Editing a nanobody against a Leviviricetes coat protein

The starting design is a 118-residue nanobody that lies across strands and loops of a Leviviricetes coat protein, using all three CDR loops and part of its framework. Every structure and binding outcome here comes from computer models, not measurements.

Target sequence: MFADPQVVTINTVANSMPRVMTGNLTSSYSLADRTLQLNISSQITNAGRVRHTVELVKKKVAADPVTAINDTVQTTYRFIIDREGYGFTVTDVQNDVAGLVAWLSSANVAKLYGTES

Starting nanobody: QVKLEESGGGLVQAGGSLRLSCAASGSLSNVVLMGWFRQAPGKEREFVADIILFNGKTYYADSVKGRFTIYRDNYKNTVYLQMNSLKPEDTAVYYCNALSYPNSRDYWGQGTQVTVSS

Backbone model:
Amino acid sequence: MFADPQVVTINTVANSMPRVMTGNLTSSYSLADRTLQLNISSQITNAGRVRHTVELVKKKVAADPVTAINDTVQTTYRFIIDREGYGFTVTDVQNDVAGLVAWLSSANVAKLYGTES
Amino acid sequence: QVKLEESGGGLVQAGGSLRLSCAASGSLSNVVLMGWFRQAPGKEREFVADIILFNGKTYYADSVKGRFTIYRDNYKNTVYLQMNSLKPEDTAVYYCNALSYPNSRDYWGQGTQVTVSS
Repeated sequence: MFADPQVVTINTVANSMPRVMTGNLTSSYSLADRTLQLNISSQITNAGRVRHTVELVKKKVAADPVTAINDTVQTTYRFIIDREGYGFTVTDVQNDVAGLVAWLSSANVAKLYGTES
Repeated sequence: QVKLEESGGGLVQAGGSLRLSCAASGSLSNVVLMGWFRQAPGKEREFVADIILFNGKTYYADSVKGRFTIYRDNYKNTVYLQMNSLKPEDTAVYYCNALSYPNSRDYWGQGTQVTVSS
């Protein structure tokens, strides 16, 4: 079971999110001010594959550039491990994830933001 | 969808008390967190109090700790904010909020005005 609370540090600020929901293979964590949620889930699909999903949802108020009206906007950062039920060990997955996390450097994120592929 | 209706706002003298109510209706099985926010003129909306529905734990902004109490009535799907020892700086429109899962969507009421005169 994942700990309560979950902490995600963004730009040196630690965000401690209490658990707000727990269910079968799922849990959700949120800041009190609603600006950050962390959702953790797993499911076994029809073909016997296993999907692990982690979502970080960040919300803020921003002015619509067309209407000038303030509204709540959100960005979701979603990470999915979609694997067979066998073949890839936990060590294999750990090593593969470490590689992808390292590739998501500030420079590569900036290229993604600019819609490069 | 979730619909929230606030009530109980009004005018009160400093040191007085009010109780706000937030009645929730609609698709409530996905609601995981309910709470209160407030917005004074010219300021950003700020957190006041929360209750986590599955375990009943509560959280408060520092500015209201010891004076405000959030609680719920499970039978009526209603969350209350008991506000005691009110101060002029508590003057604001108070909004009820519900957070749903898995879509992480916020639902807001239309707000209720609380005015604290000195």

Numbering is sequential along each chain. The target's Arg34 is surrounded by the binder's Leu33, Phe37, Asp50, Asn97, Leu99 and Asp106. CDR1 and CDR2 cover a hydrophobic patch at target Val20 and Met21, while CDR3 reaches target Asn39 and Lys59. Each mutant is made from and compared with the baseline, the best design so far.

The first mutant is L99M+S104D. Leu99 rests on target Arg34 and Gln37, while Ser104 hydrogen-bonds to target Asn39 and, through its backbone, Lys59. The mutant is predicted to bind far more weakly. No reliable pose emerges, so its new contacts are unknown, and the starting design remains the baseline.

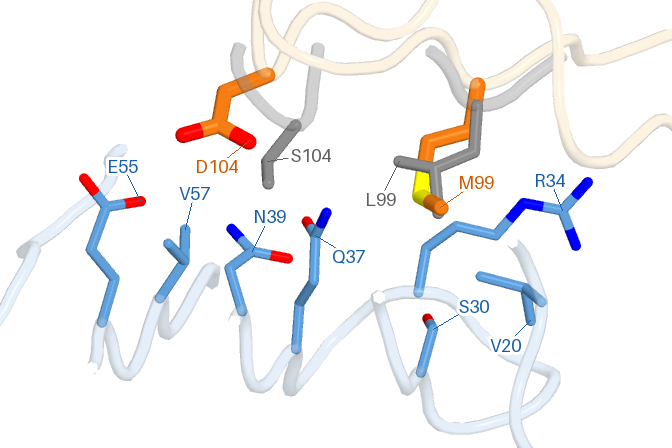
L99M+S104D near target Arg34, Gln37 and Asn39, with old side chains gray, new ones orange and target residues blue. These views use one predicted model apiece and draw its polar contacts as dashes; the text follows the consensus of the predictions, so the two can differ.

In G35F+D50G, Gly35 only grazes target Arg34, whereas Asp50 forms a salt bridge with it. This pair scores far below the baseline and cannot be placed with confidence. Removing a countercharge while adding bulk may spoil the arginine's niche.

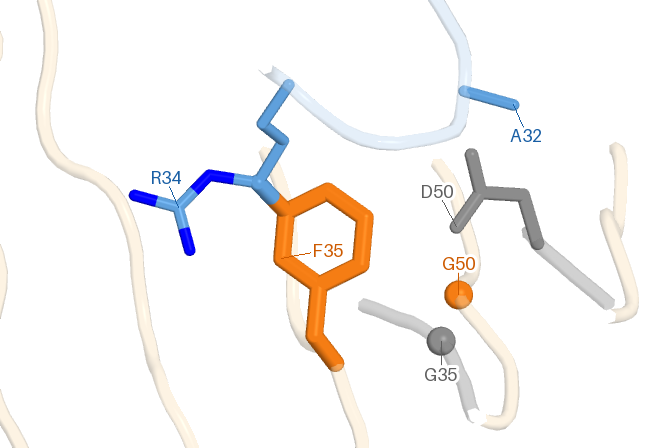
G35F+D50G beside target Ala32 and Arg34.

L99I+Y101F reshapes the leucine against target Arg34 and removes the hydroxyl of Tyr101, which hydrogen-bonds to target Thr26 and lies on Met21, Ser28 and Asn39. The edits are expected to reduce affinity sharply. The pose is uncertain, but altered branching or the missing hydroxyl could matter.

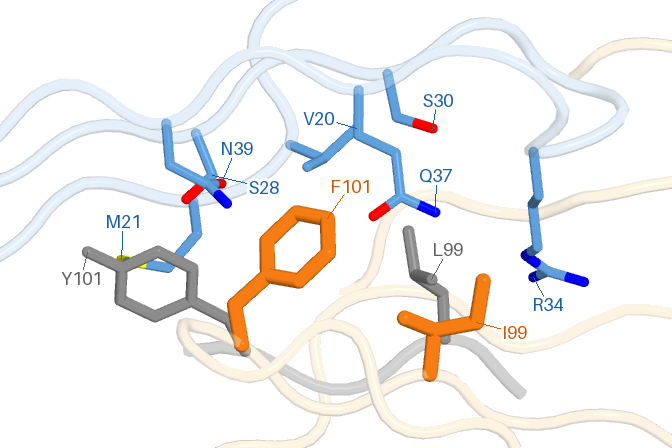
L99I+Y101F among target Met21, Ser28, Arg34 and Gln37.

I52T+F54K changes CDR2, where Ile52 touches target Val20 and Phe54 covers target Arg19 through Thr22. Predicted binding is much weaker, with no dependable pose. Polar replacements probably suit this largely greasy patch poorly.

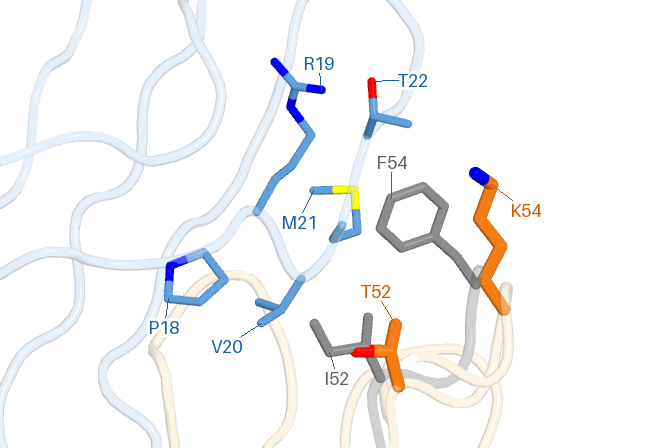
I52T+F54K laid onto the baseline pose, near target Arg19, Val20 and Met21.

V32I+N97V alters Val32, which sits on target Val20 and Met21, and Asn97, which hydrogen-bonds to target Arg34. The mutant falls far below the baseline. Its placement is unresolved, though a valine side chain cannot supply that hydrogen bond.

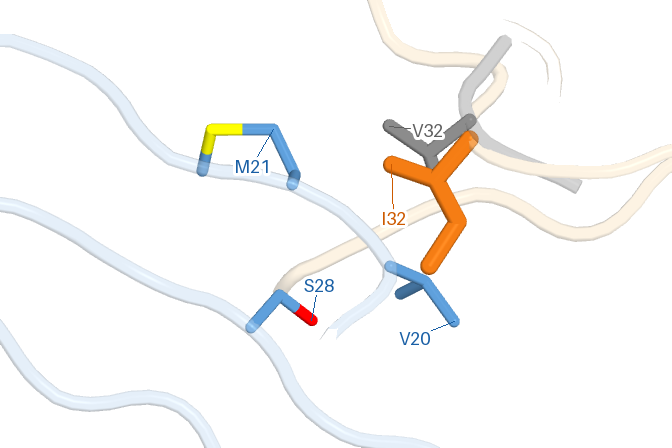
V32I overlaid on the baseline pose, with target Val20, Met21 and Ser28.

V32W+S104D replaces the same valine, along with the serine bonded to target Asn39. It is predicted to destabilize the complex greatly. Without a trustworthy pose, crowding by tryptophan and the cost of burying aspartate are only possibilities.

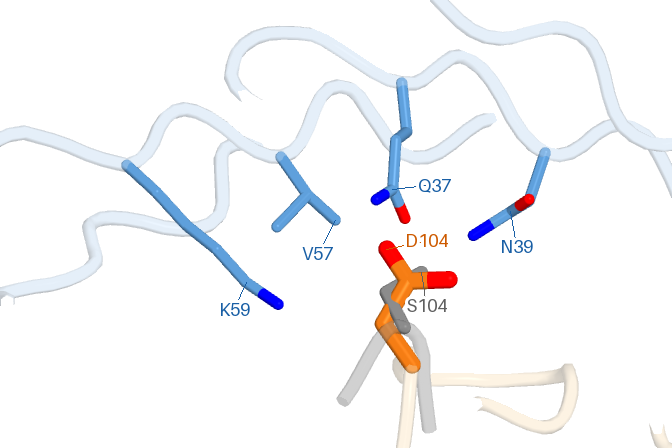
S104D beside target Gln37, Asn39, Val57 and Lys59.

Y101I+D106W removes the ring lying on target Met21 and the aspartate that forms salt bridges with target Arg34 and Lys59. Expected affinity drops steeply. The new contacts are unclear, but losing an acid between basic residues is plausibly costly.

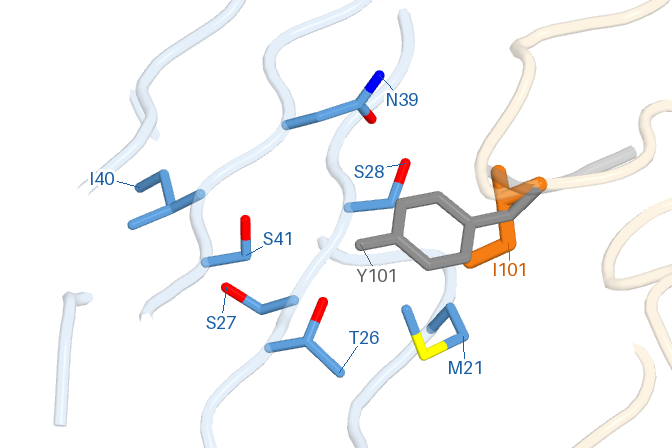
Y101I laid onto the baseline pose, near target Met21, Thr26 and Asn39.

F54W+Y101F keeps both positions aromatic, changing rings that each touch target Met21. It scores below the baseline, though less severely than the preceding mutants. Retaining rings may soften the loss, but there is no firm pose to confirm this.

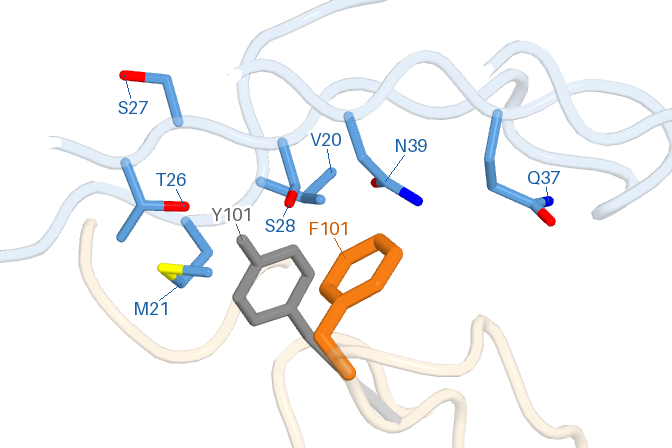
Y101F with target Met21, Thr26, Ser28 and Asn39.

L33M+D106S changes Leu33, which contacts target Val20 and Arg34, and the aspartate paired with target Arg34 and Lys59. The mutant is predicted to bind much more weakly and finds no convincing pose. The missing negative charge is again a suspect.

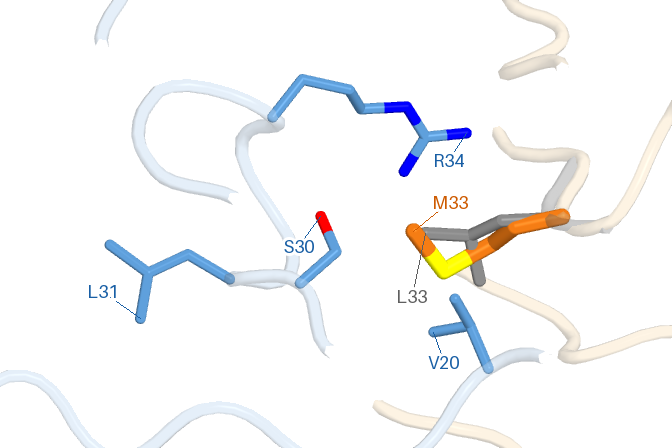
L33M beside target Val20, Ser30 and Arg34.

L99Y+S104T enlarges both the leucine on target Arg34 and Gln37 and the serine next to target Asn39 and Val57. The pair ranks far below the baseline. Space may be limited at either site, although the modelled arrangement is too uncertain to tell.

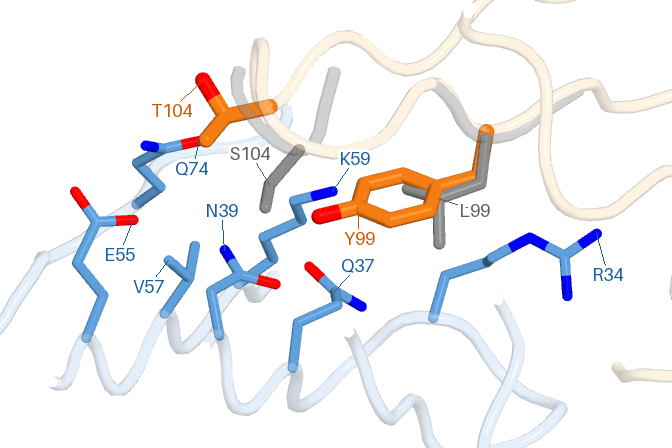
L99Y+S104T overlaid on the baseline pose, with target Arg34, Gln37, Asn39 and Lys59.

V32L+P102F lengthens the valine on target Val20 and Met21 and replaces Pro102, which only brushes target Asn39 and Glu55. A large loss of affinity is predicted, with no clear pose. Proline may help shape CDR3, or leucine may fit poorly.

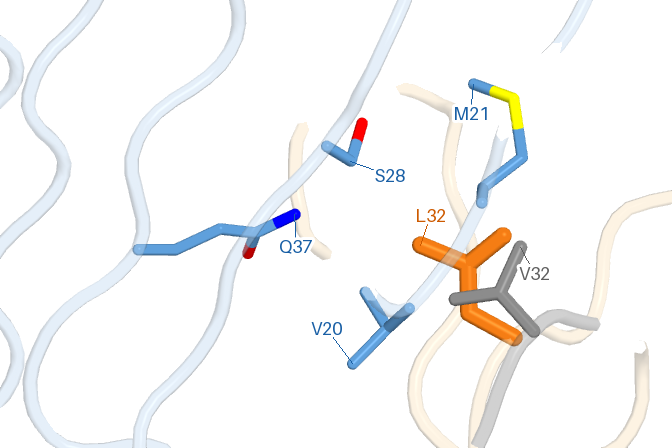
V32L near target Val20, Met21 and Ser28.

L33M+L99H replaces two leucines flanking target Arg34, the first also touching target Val20 and the second Gln37. This mutant is predicted to bind far more tightly, and both edits enter the baseline. Met33 keeps the old contacts and adds target Ser30, while His99 lies against target Arg34 and Gln37. Elsewhere, binder Glu44 gains a hydrogen bond to target Asn70, binder Ile52 reaches target Pro18, and binder Tyr59 meets target Ala32, although binder Asn97 loses its packing against Arg34.

Flexible methionine may follow the surface better, and histidine may suit these polar neighbours. Neither earns the credit alone, and L33M has already appeared in a losing pair with D106S.

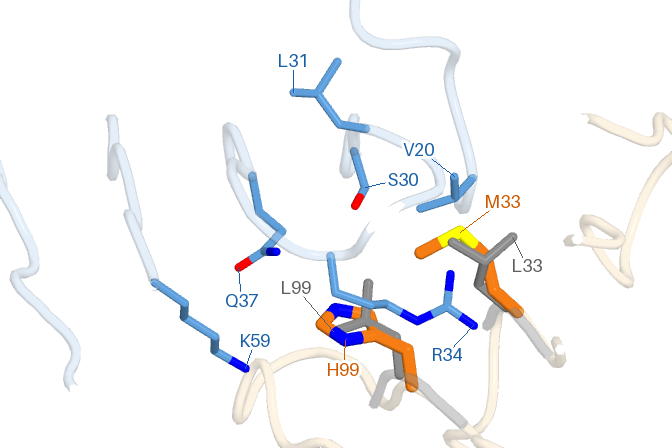
L33M+L99H among target Val20, Ser30, Arg34 and Gln37.

M33L+K57R returns the methionine on target Val20, Ser30 and Arg34 to leucine and changes binder Lys57, which has no lasting target contact. It scores far below the new baseline and lacks a reliable pose. The reversal seems the likelier cause, since it sits at the interface.

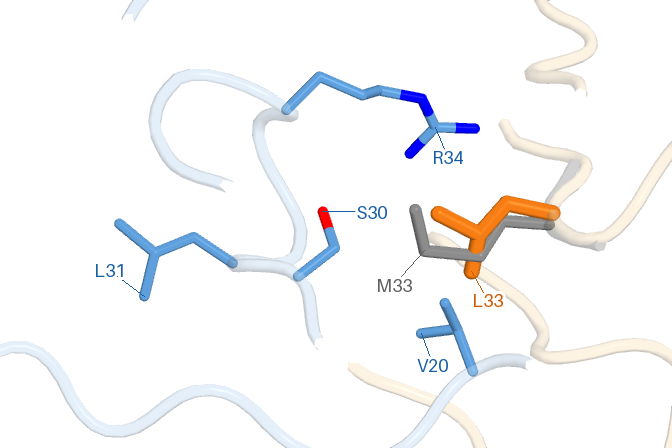
M33L beside target Val20, Ser30 and Arg34.

V32M+M33Y enlarges adjacent CDR1 residues that both touch target Val20. The edits are expected to weaken binding greatly. No settled pose shows why, but a rigid tyrosine may not fit where methionine does.

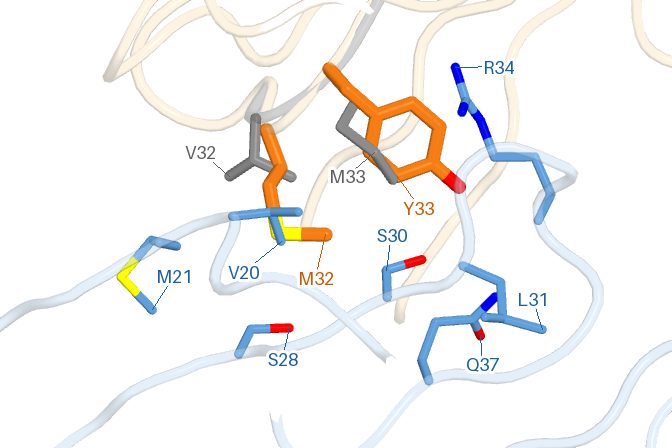
V32M+M33Y laid onto the baseline pose, near target Val20, Met21, Ser30 and Arg34.

Y101M+R105Y replaces the tyrosine contacting target Met21, Thr26, Ser28 and Asn39, along with Arg105, which skims target Lys59. The pair is expected to enhance affinity, and both edits are carried forward. Met101 rests on target Ser28 and Gln37, while Tyr105 still hardly meets Lys59. Binder Pro102 now touches target Met21 and makes a backbone hydrogen bond to Asn39, and binder Ser104 trades its bond to Asn39 for one to Lys59. Binder Phe54 and Asp106 lose packing against target Arg19 and Arg34, respectively.

A slimmer residue at 101 may let CDR3 settle differently, and removing a positive charge near Lys59 could also help.

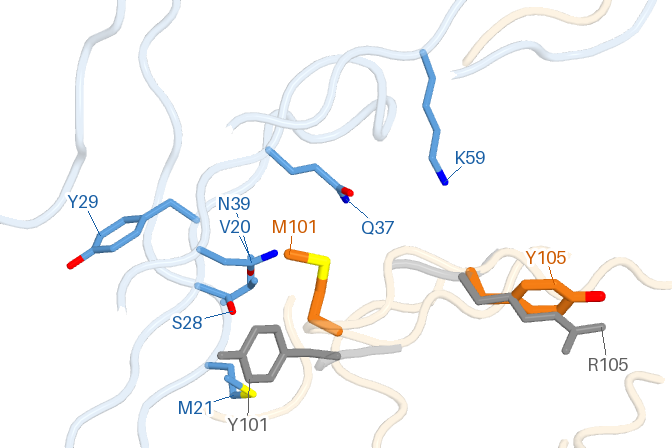
Y101M+R105Y with target Met21, Ser28, Gln37 and Lys59.

N55T+S104R changes Asn55, in faint contact with target Arg19, and Ser104, now hydrogen-bonded to target Gln37 and Lys59. It is predicted to destabilize the complex substantially. Thr55 has no steady contact. Arg104 keeps the backbone bond to Lys59, lies on target Gln37 and Val57 and forms a salt bridge with target Glu55, but also approaches target Arg78. The serine's side-chain bonds disappear, as do binder Pro102's bond to Asn39 and binder Phe54's contact with Val20. These losses and charge repulsion probably outweigh the new salt bridge.

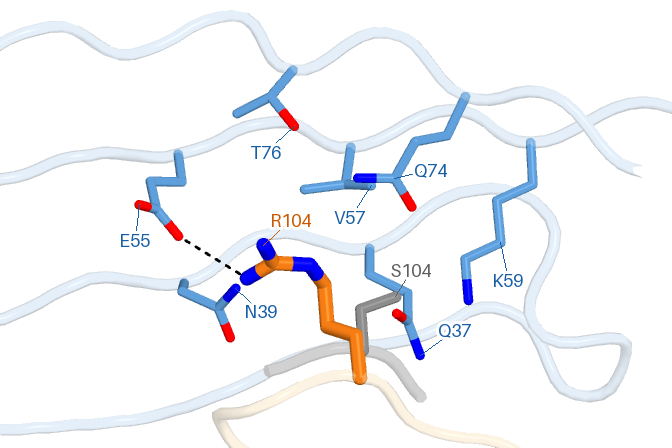
S104R among target Gln37, Glu55, Val57 and Lys59.

M33L+M101Y restores the starting residues where Met33 touches target Val20, Ser30 and Arg34 and Met101 touches target Ser28 and Gln37. Predicted binding is far weaker, and the pose becomes uncertain. This suggests that at least one methionine matters even with His99 and Tyr105 present.

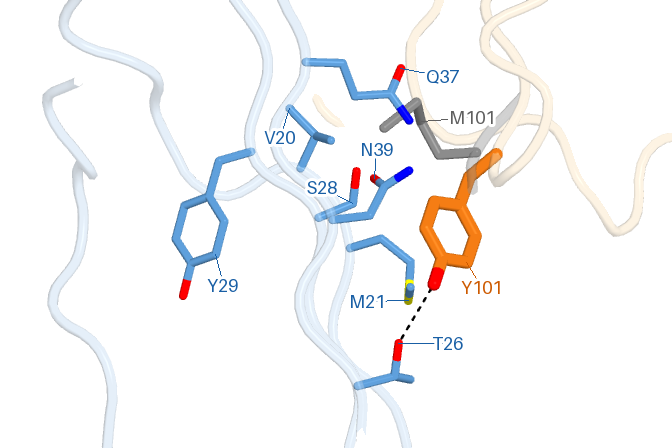
M101Y near target Met21, Thr26, Ser28 and Gln37.

The best design overall is L33M+L99H+Y101M+R105Y, which has a confidently modelled interface and is predicted to bind far more tightly than the start.

Final nanobody: QVKLEESGGGLVQAGGSLRLSCAASGSLSNVVMMGWFRQAPGKEREFVADIILFNGKTYYADSVKGRFTIYRDNYKNTVYLQMNSLKPEDTAVYYCNAHSMPNSYDYWGQGTQVTVSS

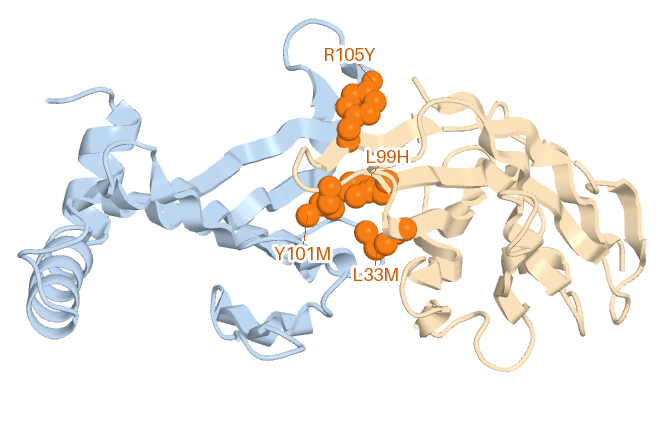
The whole final complex, with the target pale blue, the binder pale orange and the side chains of L33M+L99H+Y101M+R105Y as orange spheres.

The predictions favor a binder that surrounds target Arg34, with an acid at binder position 50, a hydrogen-bonding asparagine at 97, and methionine and histidine together at 33 and 99. Framework Phe37 and Phe47 cover the same target loop. The patch around target Val20 suits hydrophobic side chains, here the binder's Val32, Ile52 and Phe54. Along target Gln37, Asn39 and Lys59, the favored CDR3 has a flexible methionine at 101, proline at 102, a small hydrogen-bonding serine at 104 and an acid at 106, with tyrosine at 105 on the fringe.

The predictions disfavor mutants that remove either acid, enlarge binder position 32, make 52 and 54 polar, or replace Ser104 with something larger or charged. Because all edits come in pairs and most losing mutants lack a dependable pose, these preferences for individual positions remain inferences.